The starting design is a nanobody that sits against the strands and adjoining loops of a lipoyl domain-containing protein from Actinomadura, using its framework as well as its CDRs.

Target: MESALVPLVVPQLGTAMDEVAVSRWLVQVGDAVRRGDPVVEIEAAKATSELEAPVDGVVTAIHVAEDAEIEVGQLLAEFEDRS

Starting nanobody: DVQLVESGGGLVQAGGSLRLSCAASGFTDDNYIMYWGRQAPGKGREWVSGILISSGATAYASSVKGRFTISRDNAKNTLYLQMNNLKPEDTALYYCVKVPLDYYDYYASASEYAYWGQGTQVTVSS

Here is the predicted structure of the unmutated complex.
């Protein structure tokens, strides 16, 4: 496994994580990102949150489609760390 | 140094069971996610199951729900994947990954937060 790959996983967004879903992707595979850039919107309990790029780098994989239900700890995307 | 060492793979007949282990050492935090991924030859990486260490919350890919169980032994710092009712489609290199949750809070370098095991091969014959 490459040590430069950085996964983005679903964090704990609140006390109840029922019916959490990807609302939309703000990036696509191949996009350059900076750490802190919003990359995906998550919808939980009719509220939205944005998750941010964990590194300066490139989106290498998106594992979950828009509107898919997701769970805490589930892998959403992978990034290649740009050094 | 953080190390993740997988074991327990092997050759098994369809319908059989295996238990994978991921021994973790060198960790000083307890706010992280661990997950099992797998990769079959010529295919992309697939997330299998994850666990949030602080709460014990678990999640599973739809293809393995009801057949695989992720668990953790805190005293041994070991992550397990119990795989039951194995199918030829489950054949892959299985690996564990550690992702610290606090990287959202501190934006630390990726090389300090994402740790990957080398993997253990599972082969399911029909």
């Amino acid at each position: 496994m490459e040590s430069a790959l950085v996964p983005l996983v679903v964090p704990q967004l609140g006390t109840a994580m029922d019916e959490v879903a990807v609302s939309r992707w703000l990036v696509q595979v191949g996009d350059a990102v900076r750490r802190g850039d919003p990359v995906v919107e998550i919808e939980a309990a009719k509220a939205t949150s944005e998750l941010e790029a964990p590194v300066d780098g490139v989106v290498t994989a998106i594992h979950v489609a828009e509107d898919a239900e997701i769970e805490v700890g589930q892998l959403l995307a992978e990034f290649e760390d740009r050094s | 140094d953080v190390q993740l060492v997988e074991s327990g793979g092997g050759l098994v007949q369809a319908g059989g069971s295996l238990r994978l282990s991921c021994a973790a050492s060198g960790f000083t935090d307890d706010n992280y996610i661990m997950y099992w991924g797998r990769q079959a030859p010529g295919k992309g990486r697939e997330w299998v199951s994850g666990i949030l260490i602080s709460s014990g919350a678990t999640a599973y890919a739809s293809s393995v729900k009801g057949r695989f169980t992720i668990s953790r032994d805190n005293a041994k710092n070991t992550l397990y994947l119990q795989m039951n009712n194995l199918k030829p489609e489950d054949t892959a290199l299985y690996y564990c990954v550690k992702v610290p949750l606090d990287y959202y809070d501190y934006y630390a370098s990726a090389s300090e937060y994402a740790y990957w095991g080398q993997g253990t091969q599972v082969t399911v014959s029909s």

Numbering is sequential along each chain. The binder's Ile33, Tyr35, Val99, Ala114 and Trp116 cover a nonpolar patch around the target's Leu5, Pro7 and Val9. Trp47 and CDR2 meet the target loop from Glu71 to Leu75, and Arg45 forms a salt bridge with the target's Glu78. All structures and outcomes here are computed, with nothing measured in a lab.

The first round changes tyrosine 35 to methionine in CDR1, and predicted affinity falls sharply. The tyrosine lies against the target's Pro7 and Val9, whereas the variant has no reliable pose. A flexible chain probably replaces a flat ring poorly here.

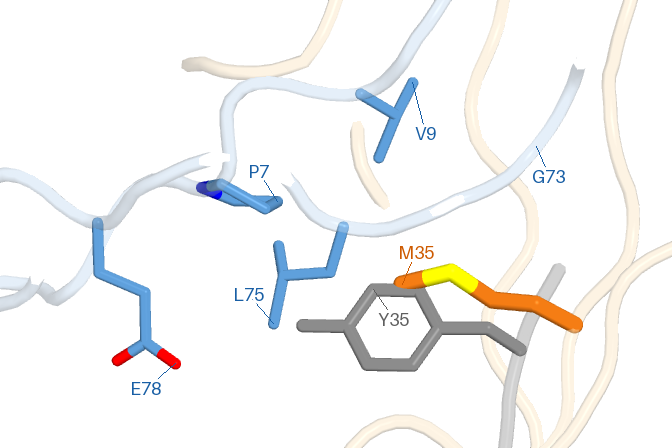
Tyrosine 35 to methionine near the target's Pro7, Val9 and Leu75, with the old side chain gray, the new one orange and target residues blue. Throughout, dashed lines are the polar contacts of just the one model drawn; some don't hold up in repeat predictions, and the text doesn't count them.

Serine 111 to proline, in CDR3, is predicted to be harmless. The serine has no consistent contact, and the proline only grazes the target's Asp81, which the binder's Ala110 stops touching. With nothing gained, the baseline stays.

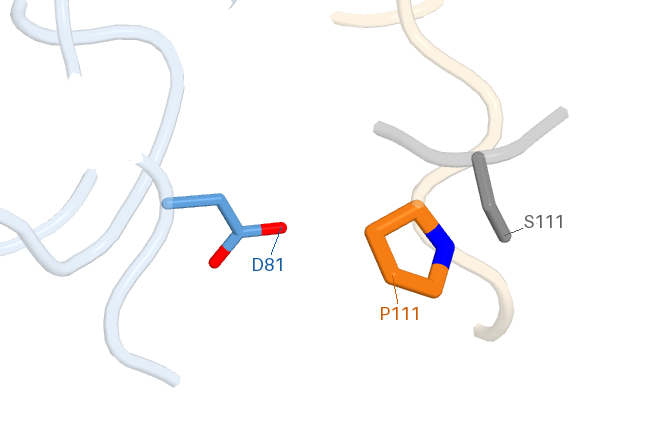
Serine 111 to proline by the target's Asp81, with the old binder laid onto the new pose.

Pairing leucine 52 to phenylalanine in CDR2 with serine 111 to glycine lowers predicted affinity. Leu52 rests on the target's Val72, and the variant cannot be placed confidently. The ring may be too bulky, or glycine may loosen CDR3.

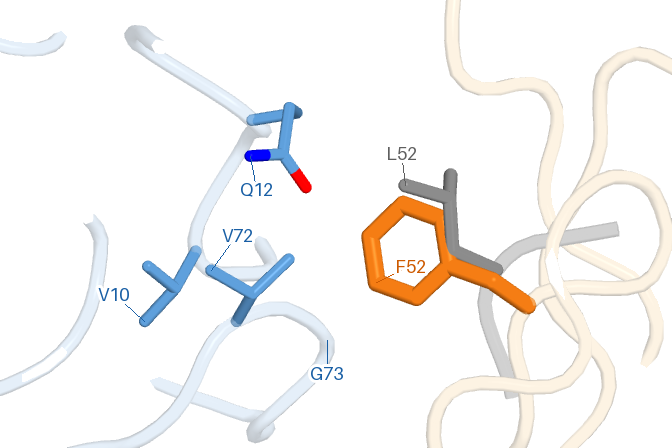
Leucine 52 to phenylalanine near the target's Val10, Gln12, Val72 and Gly73.

Valine 97 to histidine and tyrosine 107 to phenylalanine, both in CDR3, are together predicted to be very harmful. No dependable pose emerges. Tyr107 hydrogen bonds to the target's Arg35 through its backbone, which phenylalanine keeps. That casts suspicion on the larger, polar histidine, since Val97 brushes the target's Pro7, but neither mutation is tested alone.

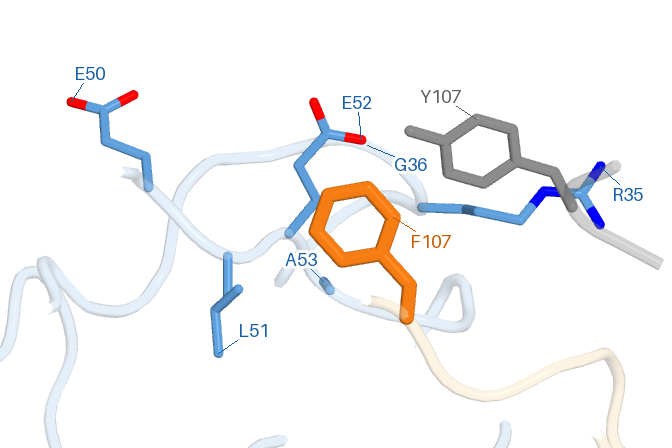
Tyrosine 107 to phenylalanine near the target's Arg35 and Glu52, with the variant laid onto the earlier pose.

With alanine 59 to phenylalanine in CDR2 and tyrosine 107 to serine, predicted affinity is lower. Ala59 sits against the target's Glu71, where a ring may not fit, while serine removes aromatic bulk near the target's Arg35. The pose is too uncertain to tell which matters.

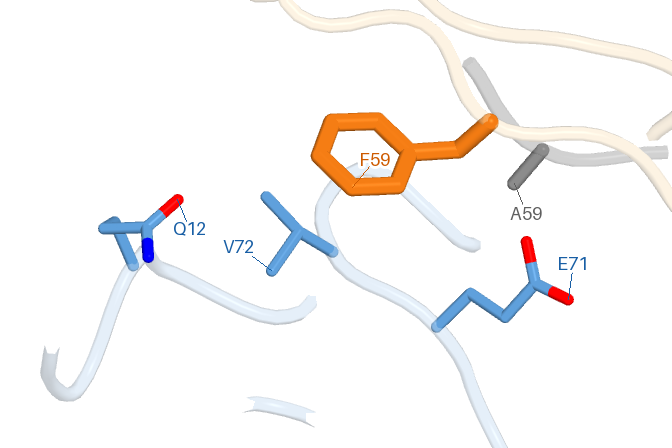
Alanine 59 to phenylalanine near the target's Gln12, Glu71 and Val72.

The next round changes glycine 50 to threonine and alanine 57 to serine, both in CDR2, and predicted affinity rises. Gly50 has no stable contact, but threonine nestles against the target's Gly73 and hydrogen bonds to its backbone. A glycine leaves its backbone accessible, which suits a short polar partner. Position 57 stays clear of the target, so threonine is the likelier contributor. Both mutations enter the baseline.

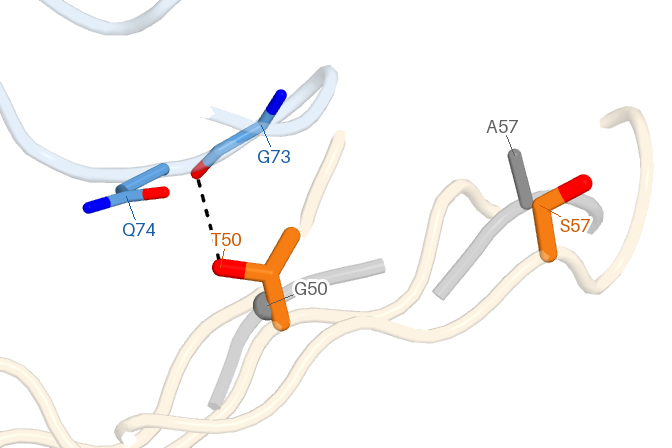
Glycine 50 to threonine and alanine 57 to serine, with the target's Gly73 and Gln74.

Valine 99 to threonine, in CDR3, sends predicted affinity far down. In this baseline the valine lightly touches the target's Pro7, and the variant finds no convincing pose. Threonine has nearly the same shape, so its hydroxyl may be costly in these particular surroundings.

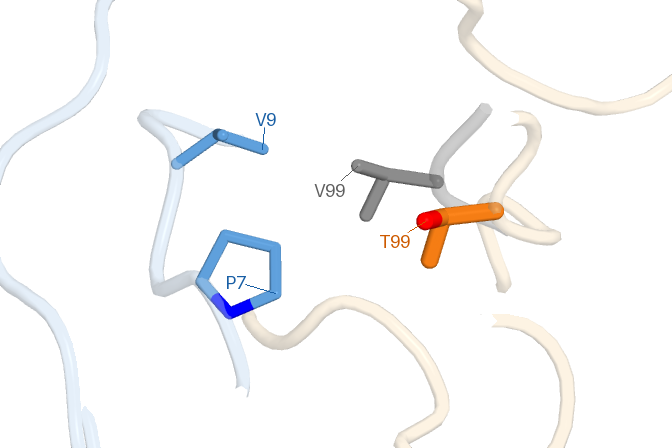
Valine 99 to threonine beside the target's Pro7 and Val9.

Changing threonine 50 to glycine along with tyrosine 106 to arginine in CDR3 is predicted to be harmful. Position 50 loses its hold on the target's Gly73, although the binder's Trp47 picks up packing and a hydrogen bond there. Position 106 trades a backbone hydrogen bond to the target's Arg35 for a salt bridge with Glu52. The result fits a useful Thr50, though the arginine may share the blame.

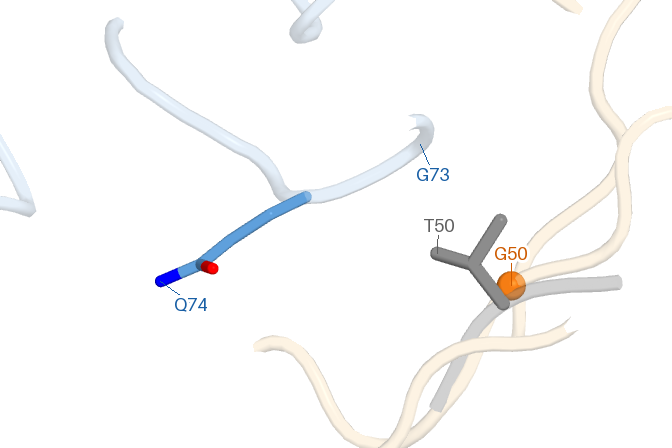
Threonine 50 to glycine beside the target's Gly73 and Gln74.

When tyrosine 35 to arginine accompanies tyrosine 106 to arginine, predicted affinity is much lower, and no trustworthy pose remains. Arg106 still allowed a pose in the previous round, so the likelier problem is a charge replacing the ring on the target's nonpolar Pro7.

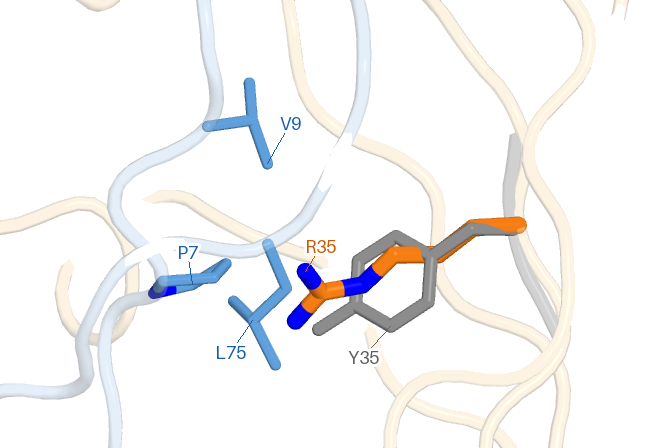
Tyrosine 35 to arginine near the target's Pro7, Val9 and Leu75, with the variant laid onto the earlier pose.

Predicted affinity falls with glutamate 112 to arginine in CDR3. The glutamate has no regular partner, while the arginine forms a salt bridge with the target's Asp81. However, the pose shifts. The binder's Tyr103 gains the target's Pro11 and Leu51, but Ala110 loses Ala4 and Asp81, and Tyr113 leaves Val6. The new charge pair apparently does not repay the rearrangement.

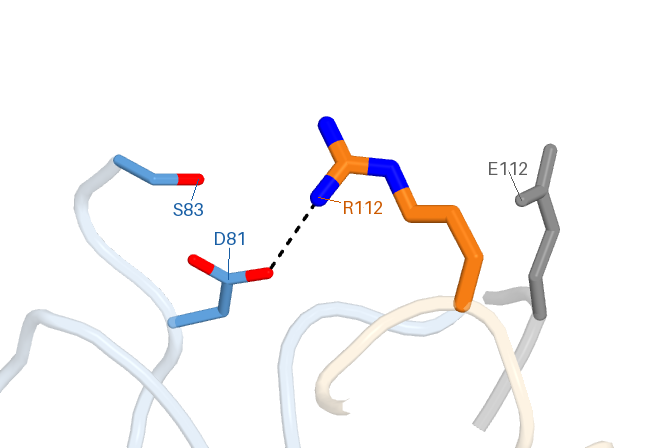
Glutamate 112 to arginine near the target's Asp81 and Ser83.

Leucine 52 to valine combined with valine 99 to threonine is predicted to be helpful. The shorter Val52 only skims the target's Val72, while Thr99 now packs properly against Pro7. Since Thr99 alone fared badly on the same baseline, Val52 makes the difference, perhaps by letting the binder settle differently. Valine is never tried alone, and both mutations are carried forward.

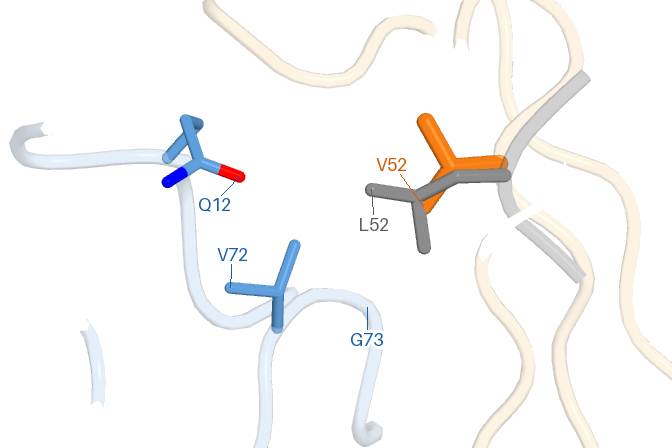
Leucine 52 to valine near the target's Gln12, Val72 and Gly73.

Two CDR3 mutations, tyrosine 103 to histidine and tyrosine 106 to phenylalanine, bring a steep fall in predicted affinity. The variant has no credible pose. Tyr103 lies on the target's Leu8 and Pro54, whereas Tyr106 now hardly reaches Arg35, so the smaller, more polar ring at 103 is the stronger suspect.

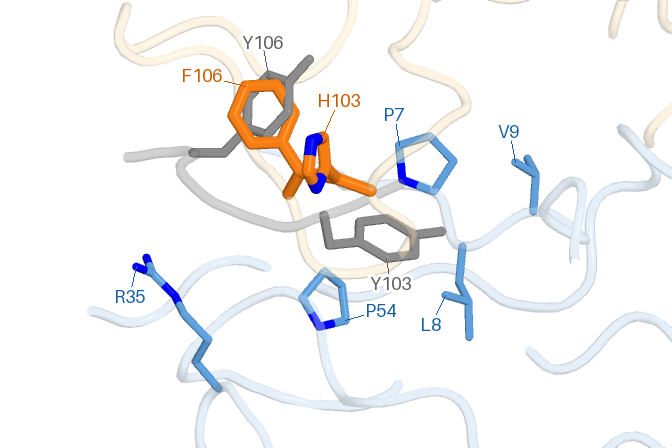
Tyrosine 103 to histidine and tyrosine 106 to phenylalanine, with the target's Leu8, Arg35 and Pro54.

For tyrosine 35 to isoleucine with serine 109 to lysine in CDR3, predicted affinity is lower. Isoleucine gives up the target's Pro7 for glancing contact with Val9 and Gly73. Unlike the serine, the lysine reaches the target, but only faintly at Asp81 and Ser83, and the binder's Ser111 gains a hydrogen bond to Asp81. These additions probably cannot make up for the missing ring.

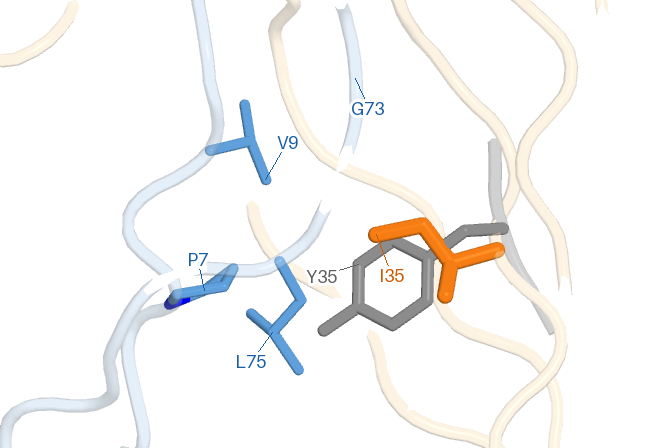
Tyrosine 35 to isoleucine near the target's Pro7, Val9, Gly73 and Leu75.

Threonine 99 to glutamate is predicted to be strongly harmful. Threonine fits against the target's Pro7, and with glutamate the pose becomes unreliable. A longer, charged side chain would plausibly be hard to bury on this patch.

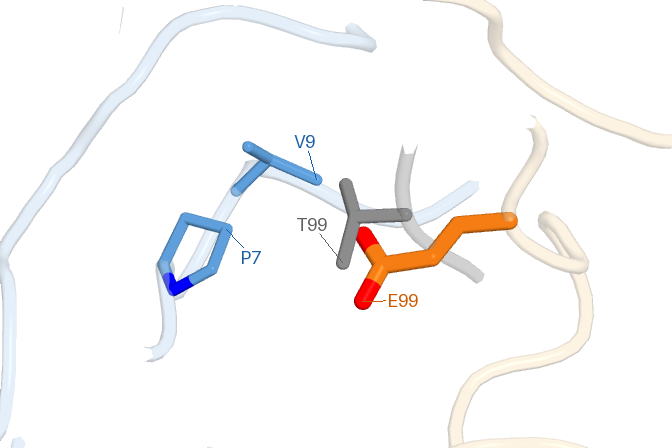
Threonine 99 to glutamate beside the target's Pro7 and Val9.

Proline 100 to serine, in CDR3, lowers predicted affinity. Only a marginal touch on the target's Val9 disappears, which hardly explains the result. Proline may instead help hold the loop in shape.

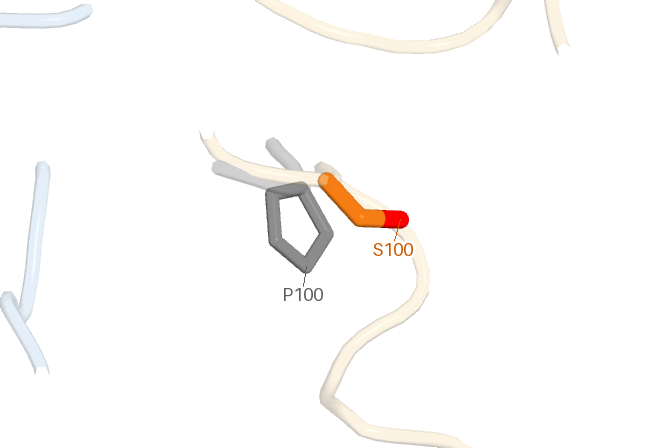
Proline 100 to serine, with no target residue close enough to be drawn.

With tyrosine 104 to histidine in CDR3, predicted affinity is higher. The tyrosine has no lasting contact, but histidine hydrogen bonds to the target's Glu52, a natural acceptor for its ring NH. The neighbouring Tyr103 gains packing on the target's Leu51 and a hydrogen bond to the Glu52 backbone. The binder's Tyr35 also reaches Leu75, while Ile33 leaves Gly73. The mutation is kept.

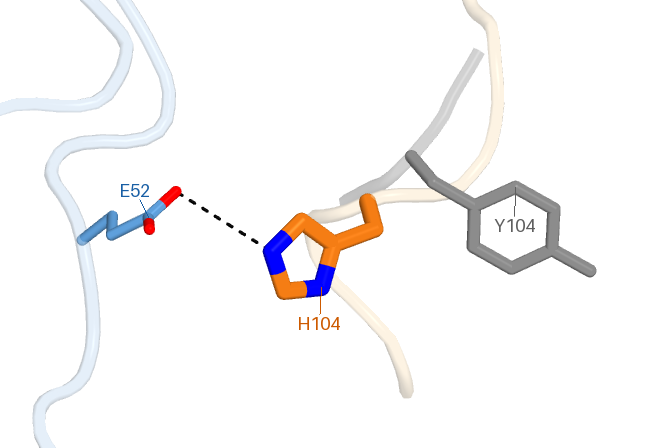
Tyrosine 104 to histidine beside the target's Glu52.

That design is the best overall. It carries Thr50, Val52, Ser57, Thr99 and His104, with a confidently modelled interface and a predicted affinity far above that of the start.

Final nanobody: DVQLVESGGGLVQAGGSLRLSCAASGFTDDNYIMYWGRQAPGKGREWVSTIVISSGSTAYASSVKGRFTISRDNAKNTLYLQMNNLKPEDTALYYCVKTPLDYHDYYASASEYAYWGQGTQVTVSS

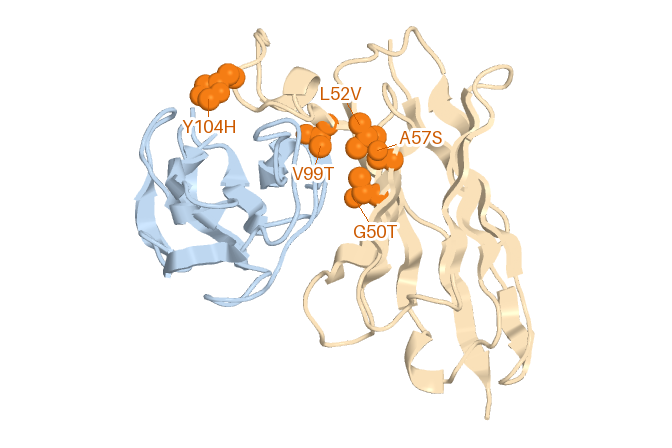
The final complex, with the target pale blue, the binder pale orange and side chains that differ from the start as orange spheres.

The predictions favor a binder that covers the target's Leu5, Pro7 and Val9 closely, using Tyr35, Ile33, Trp116 and a small, uncharged residue at 99. Threonine serves at 99 when paired with Val52. Along the target's Glu71 to Leu75 loop, they favor Trp47 for packing, a short hydrogen bonding side chain at 50 and compact residues at 52 and 59. In CDR3 they favor proline at 100, tyrosine at 103 against the target's Leu8 and Leu51, histidine at 104 for Glu52, and tyrosine at 107 by Arg35. The binder's Arg45 and Lys65 form salt bridges with the target's Glu78 and Glu71, though neither is varied.

The predictions argue against removing the ring at 35, placing charge against the target's Pro7 and, less certainly, adding bulk at 52, 59 or 97. Nor do they reward extra salt bridges for their own sake, since those to the target's Glu52 and Asp81 both come with lost contacts and lower predicted affinity.